User: The target is a DUF4232 domain-containing protein from Streptomyces antimycoticus.

Target sequence: MDYDGQQTARVVLKNTGTADCTMVGFPGLQLQTAHGDTWDLPRSHAKPKPVRLSEGERVGFDITLLASTHDDDRKFEPNQVVITPPNERRNLLLDWPYGGALLDQSGATHPGTYLGPVSAAE

Starting nanobody, numbered sequentially along the chain: QVQLQESGGGLVQAGGSLRLSCAGSGRTFSNLAIAWFRQAPGKEREFVSSISSNGAITVYRDSVKGRFTIARDNAANAVYLQMNSLKPEDTAVYYCAARDFRRNYAYWGQGTQVTVSS

Backbone model:
Amino acid sequence: MDYDGQQTARVVLKNTGTADCTMVGFPGLQLQTAHGDTWDLPRSHAKPKPVRLSEGERVGFDITLLASTHDDDRKFEPNQVVITPPNERRNLLLDWPYGGALLDQSGATHPGTYLGPVSAAE
Amino acid sequence: QVQLQESGGGLVQAGGSLRLSCAGSGRTFSNLAIAWFRQAPGKEREFVSSISSNGAITVYRDSVKGRFTIARDNAANAVYLQMNSLKPEDTAVYYCAARDFRRNYAYWGQGTQVTVSS
Repeated sequence: MDYDGQQTARVVLKNTGTADCTMVGFPGLQLQTAHGDTWDLPRSHAKPKPVRLSEGERVGFDITLLASTHDDDRKFEPNQVVITPPNERRNLLLDWPYGGALLDQSGATHPGTYLGPVSAAE
Repeated sequence: QVQLQESGGGLVQAGGSLRLSCAGSGRTFSNLAIAWFRQAPGKEREFVSSISSNGAITVYRDSVKGRFTIARDNAANAVYLQMNSLKPEDTAVYYCAARDFRRNYAYWGQGTQVTVSS
């Protein structure tokens, strides 16, 4: 699929716990609209690598986003995001800074909106 | 209410760099996501980059990823857009905007002109 107008969001999370941890794999990520609609994002085919974190260190991941570009597109307008770090069941709720609409592909098998694996951040 | 003022625009040669600043007023600036948009003459305004209120999430249009970096300093009530490796197609008026809690960018600055010559 040749997607035009994709954007990249970078999410950086800090280890605020008191113990070292290791993360590997993909986060769970659900976009939510202000009206309660949800979209659980698929993951890319990239191979994840383990990330070791000491207290205060950071981990990140990318989200590839396909913006809506036409007035008649079906749109998804994220307001907030729920993130579940890899191998964890607790989640984080963050505000979503992108104020525009995504092309709503929540039912697609190969959407232009998807998430990447965790990697070391600065 | 928040008011926004852009600065840092100007004329620069292709391959050069500029740093745009978005200065906000009031304590609520640090609670708002901030975005940069740009508009060239005769074109529709387009999204460039944005940053969440606490800085944990940054978003870039693919055509600027790797060249532009958005950052914020909430103690200074400012958001910055560092623009490197500028190209003539980056020529536009750049606007910063603040997102309210209803997902709308309701607050806009006046814009700063960026002109990239070949």

Model: Every structure and every effect on binding discussed here comes from a computational prediction, with nothing measured.

User: What does A33I do in the nanobody's CDR1?

Model: The modelled interface improves, making this variant the parent sequence. Alanine rests against target P97 alone, while isoleucine also reaches target D95, and binder F101 joins it there. The extra packing may outweigh the hydrogen bonds lost from binder S53 to target D95 and from binder R99 to the target's P78 backbone.

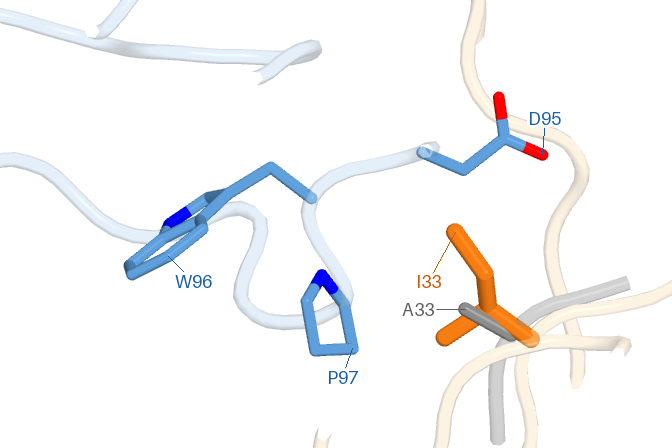
A33I near target D95, W96 and P97, with the old side chain gray, the new one orange and target residues blue. Each close-up shows one of several predicted models, with close polar atoms joined by dashes; the text goes by what most predictions agree on, which may be fewer bonds.

User: And R99F/F101L, in CDR3?

Model: The prediction is essentially unchanged, so the parent sequence stays. R99 only grazes target W96, P97 and Y98, and phenylalanine finds no lasting contact. At 101, leucine trades contacts with target Q80 and D95 for one with N79.

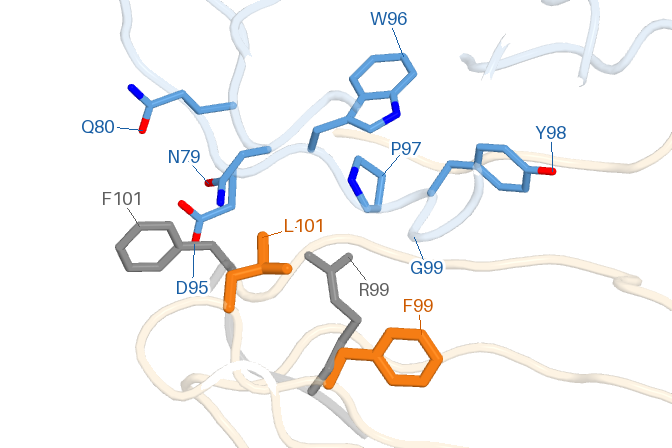
R99F/F101L near target N79, Q80 and D95 to G99.

User: What about S52N/A56I, in CDR2?

Model: This is a predicted gain, and both changes carry forward. Serine 52 simply lies against target P97; asparagine keeps that contact and hydrogen-bonds to the side chain and backbone of target D95, as its amide is well suited to do. Binder S53 regains its bonds to D95 too. Isoleucine 56 retains the backbone pairing with target V12 and adds a hydrophobic contact with target L94. Either change, or both, could be responsible.

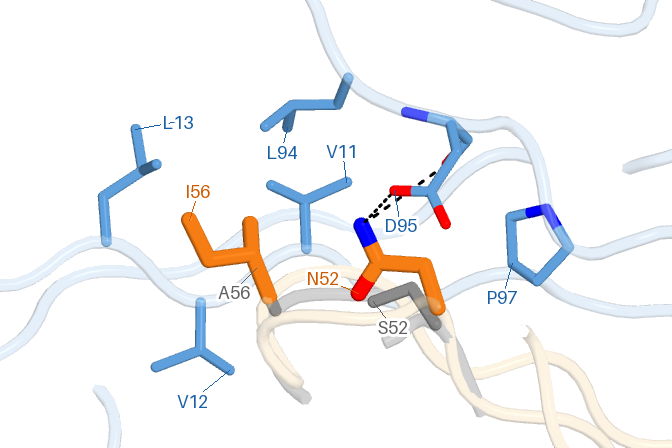
S52N/A56I near target V12, L94, D95 and P97.

User: Does I34V matter?

Model: The modelled interface holds level, and I34 stays. Neither side chain at this CDR1 position keeps in contact with the target, which probably explains why losing a methyl group makes little difference.

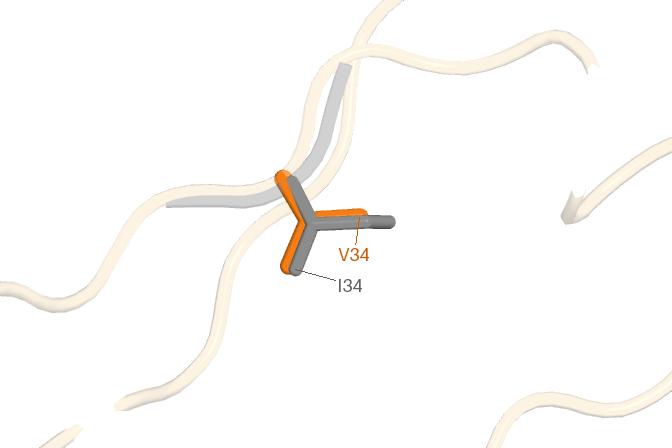
I34V, with no target residue close enough to be drawn.

User: How does N31R/V59L fare?

Model: The modelled interface improves, and this becomes the parent sequence. In CDR2, valine 59 touches target A9, P97 and Y98. The longer leucine gives up Y98 but reaches target Q7 and L65. Framework residues E46, F47 and D62 gain contacts with target D2, G99 and Q6, respectively, while binder R99 loses its bond to the target's W96 backbone. CDR1 position 31 has no persistent contact before or after, so leucine is the likelier contributor, though it is not tested alone.

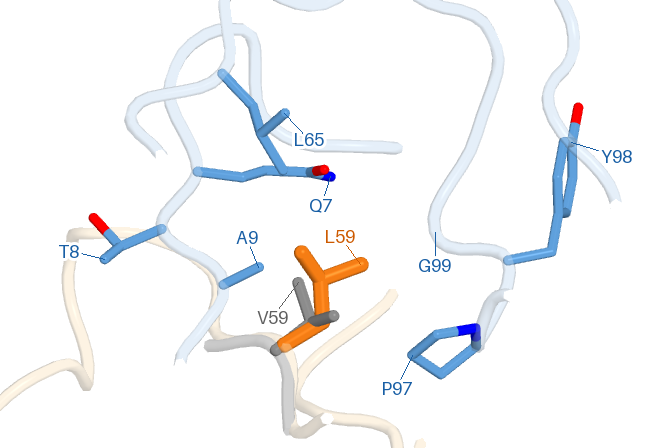
V59L near target Q7, A9, L65, P97 and Y98.

User: What happens with I56L/F101Y?

Model: There is no clear predicted difference, and neither change is kept. Leucine, like isoleucine, pairs with the target's V12 backbone and leans on L94. Tyrosine meets target N79, Q80 and D95 just as phenylalanine does, with no new bond from its hydroxyl.

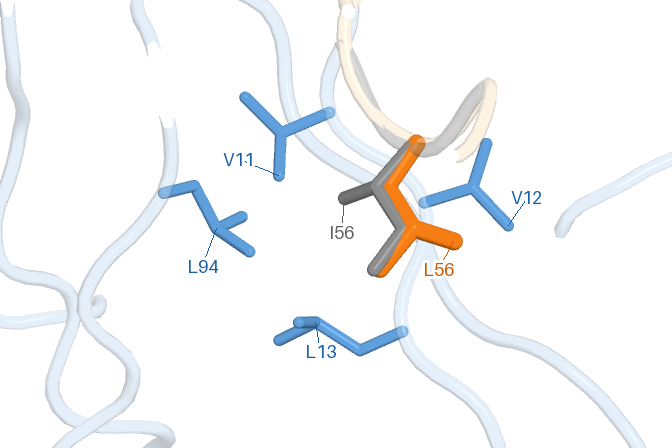
I56L near target V11, V12, L13 and L94.

User: And T58S/F101V?

Model: It is a predicted loss, so the parent sequence stands. Serine 58 preserves CDR2's backbone pairing with target R10, but the smaller valine 101 keeps only target D95, losing N79 and Q80. Binder D62 also loses contact with target Q7 and its hydrogen bond to T8, though binder K65 gains a salt bridge to the target's own D62. Reduced packing at 101 may contribute, as may the removal of threonine, which favors extended strands.

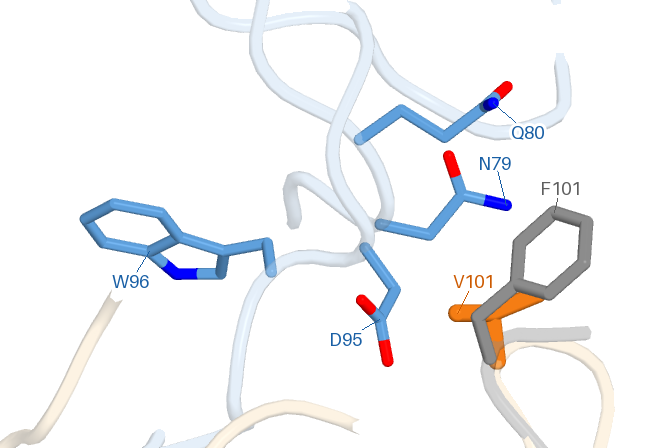
F101V near target N79, Q80, D95 and W96.

User: What does N52Q/I57Y do?

Model: The modelled interface deteriorates sharply, and the variant is dropped. No reliable binding arrangement emerges, so the new contacts are unknown. In the parent sequence, N52 bonds to target D95, while CDR2's I57 nestles among target V11, L94, W96 and P97. Glutamine may overshoot D95, or tyrosine may crowd that hydrophobic patch.

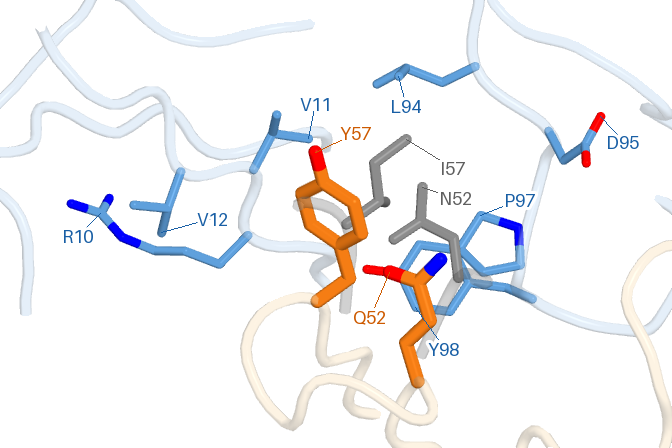
N52Q/I57Y near target V11, L94, D95 and P97.

User: What about N52G alone?

Model: That brings a large predicted loss, so N52 stays. Glycine cannot make asparagine's side-chain hydrogen bonds to target D95, and it only brushes D95 and P97. Framework contacts with target M1, Y3 and G99 also vanish, and a new salt bridge from binder R61 to target D2 does not compensate. This single change shows that the asparagine matters here, probably through both bonding and packing.

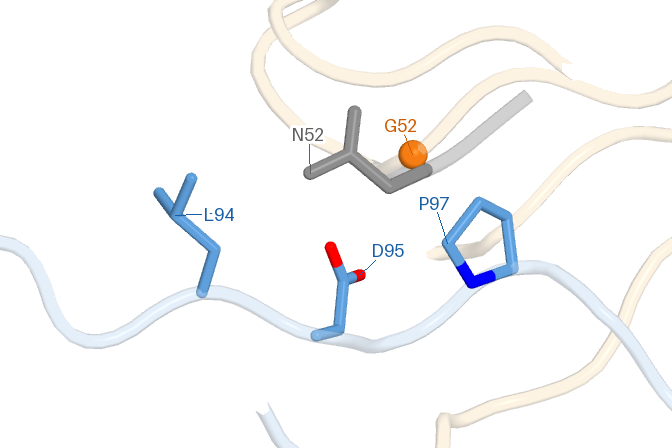
N52G near target L94, D95 and P97.

User: How about I56M?

Model: The prediction stays about level, and isoleucine is retained. Methionine keeps the backbone pairing with target V12 and the contact with L94. Together with the leucine variant, this suggests that several hydrophobic shapes suit the position.

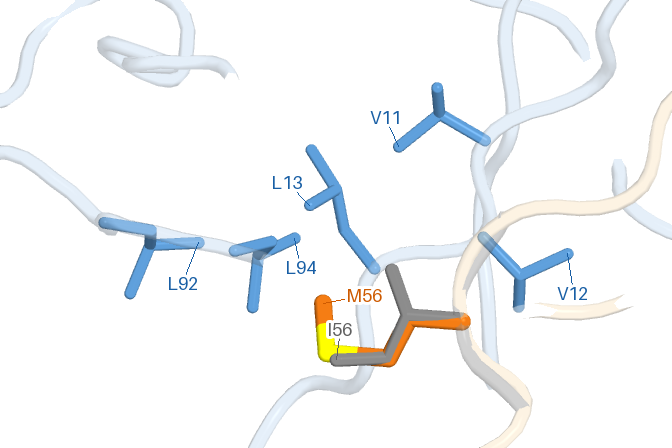
I56M near target V11, V12, L13, L92 and L94.

User: What comes of I57L/L59S?

Model: A steep predicted loss leaves the parent sequence in place. The complex is too uncertain to read new contacts from. Leucine branches differently from isoleucine and may fit poorly among target V11, L94, W96 and P97, while small, polar serine would likely give up much of L59's packing against target Q7, A9, L65 and P97. Their effects cannot be separated.

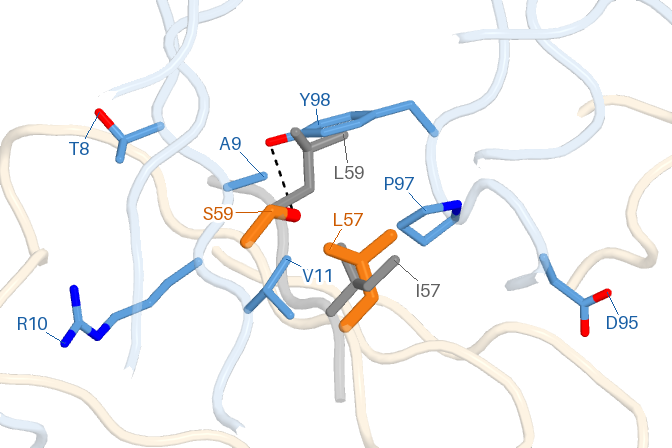
I57L/L59S near target A9, V11, P97 and Y98.

User: And S50R, in CDR2?

Model: The modelled interface deteriorates severely, so S50 remains. Serine sits against target P97 and hydrogen-bonds to its backbone, whereas the arginine variant has no dependable docked structure. A long, charged side chain probably cannot fit where the chains come so close.

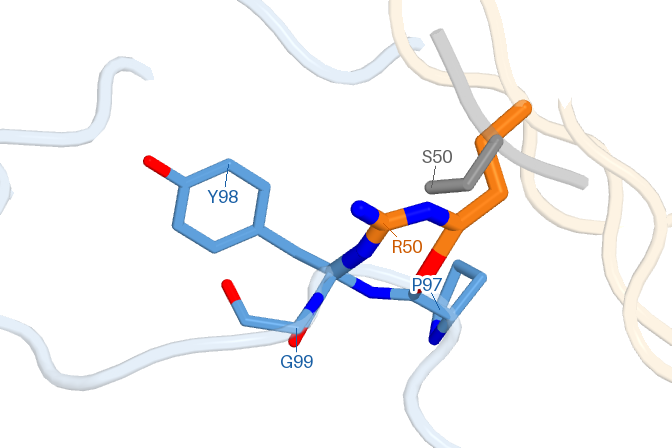
S50R near target P97, Y98 and G99.

User: What is the effect of I33S/S53T?

Model: The predicted result is much the same, and the parent sequence is kept. Serine 33 only skims target D95 to Y98, where isoleucine presses on D95 and P97, and binder F101 loses target N79. Threonine 53 preserves serine's hydrogen bonds to D95 and adds packing there. That may offset the smaller residue at 33, or isoleucine may matter less now that N52 also covers D95 and P97.

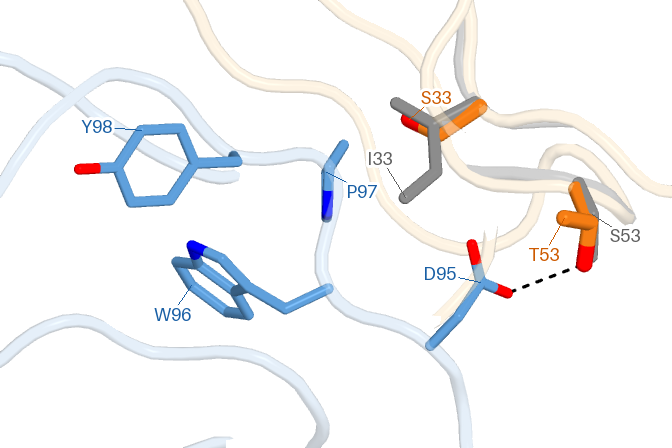
I33S/S53T near target D95, W96, P97 and Y98.

User: How does N52F/S53G do?

Model: The predicted loss is large, and neither change is adopted. No trustworthy pose is found. Both original side chains hydrogen-bond to target D95, which neither a phenyl ring nor glycine can reproduce, so the aspartate may be left short of polar partners.

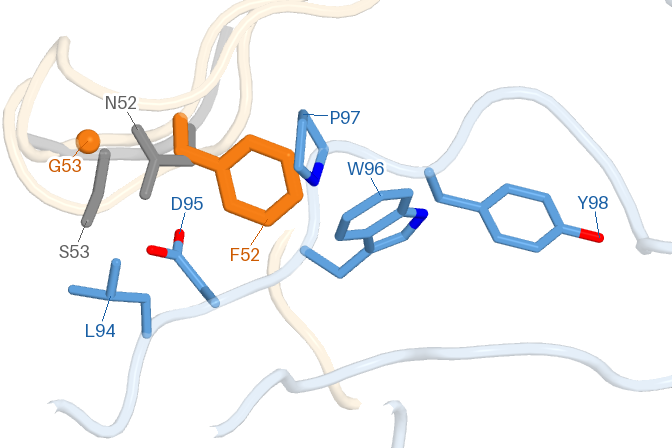
N52F/S53G laid onto the parent sequence's pose, near target L94 to Y98.

User: What about N52S/R99F?

Model: The modelled interface deteriorates greatly, and the variant is set aside. Serine 52 loses the hydrogen bonds to target D95 and hardly reaches D95 or P97, while phenylalanine 99 lies against target Y98 as arginine does. Binder I33 loses D95, and binder F37 shifts from target M1 and Y3 to Y98. R99F was tolerated earlier alongside F101L, and N52G is costly alone, so position 52 is the likelier cause, even though the starting nanobody has serine there.

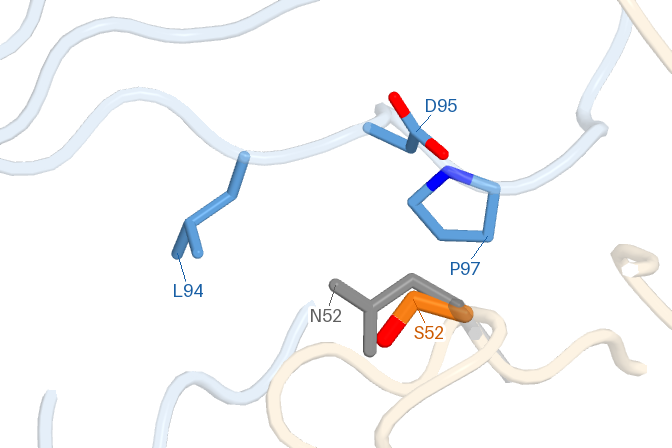
N52S near target L94, D95 and P97.

User: And N52R/L59D?

Model: This gives a major predicted loss, with no credible pose, and the parent sequence stays. Arginine could in principle pair with target D95, but may be too long for the space asparagine occupies. Aspartate would put a charge where leucine meets nonpolar target A9, L65 and P97. Either could disrupt the fit.

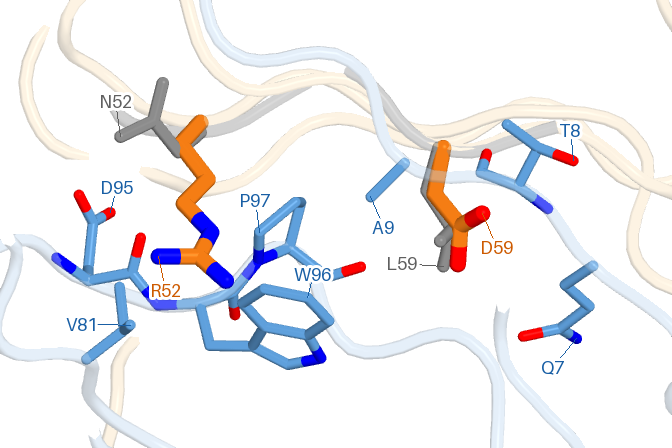
N52R/L59D laid onto the parent sequence's pose, near target Q7, A9, D95 and P97.

User: Which design is best overall, and what does this target want from a binder?

Model: The best carries N31R/A33I/S52N/A56I/V59L. Its predicted interface is confident and far better than the starting one.

Final sequence: QVQLQESGGGLVQAGGSLRLSCAGSGRTFSRLIIAWFRQAPGKEREFVSSINSNGIITLYRDSVKGRFTIARDNAANAVYLQMNSLKPEDTAVYYCAARDFRRNYAYWGQGTQVTVSS

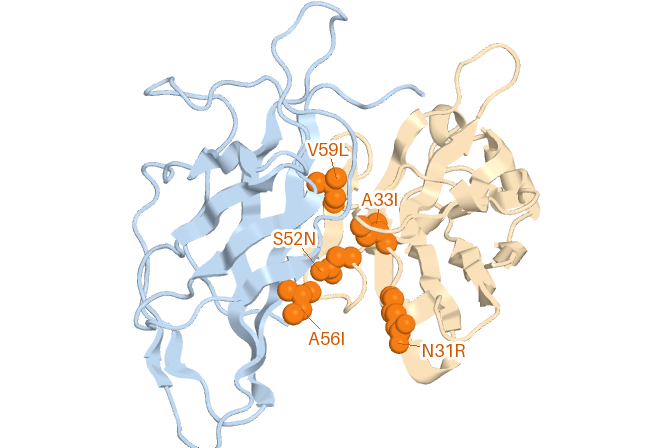
The whole final complex, with the target pale blue, the binder pale orange and side chains that differ from the start as orange spheres.

The predictions favor a binder that pairs its backbone with the target's strand, through positions 56, 58 and 60 against target V12, R10 and T8, while gripping target L94 to P97. Around target D95 they favor compact hydrogen-bonding side chains: asparagine at binder 52, and serine or perhaps threonine at 53. Binder 50 is best left as a small serine beside target P97.

The favored hydrophobic residues are isoleucine at binder 57, leucine at 59, and isoleucine, leucine or methionine at 56. Isoleucine at 33 helps initially but may be replaceable. Phenylalanine, tyrosine and leucine all appear acceptable at 101, and 34 and 99 seem to tolerate the changes tried. Framework contacts with the target's N-terminus complete the modelled interface.

The predictions most directly argue against arginine at 50 and glycine at 52. With less certainty, because the changes come in pairs, they also disfavor the other replacements of N52, glycine at 53, tyrosine or leucine at 57, serine or aspartate at 59, and T58S combined with F101V.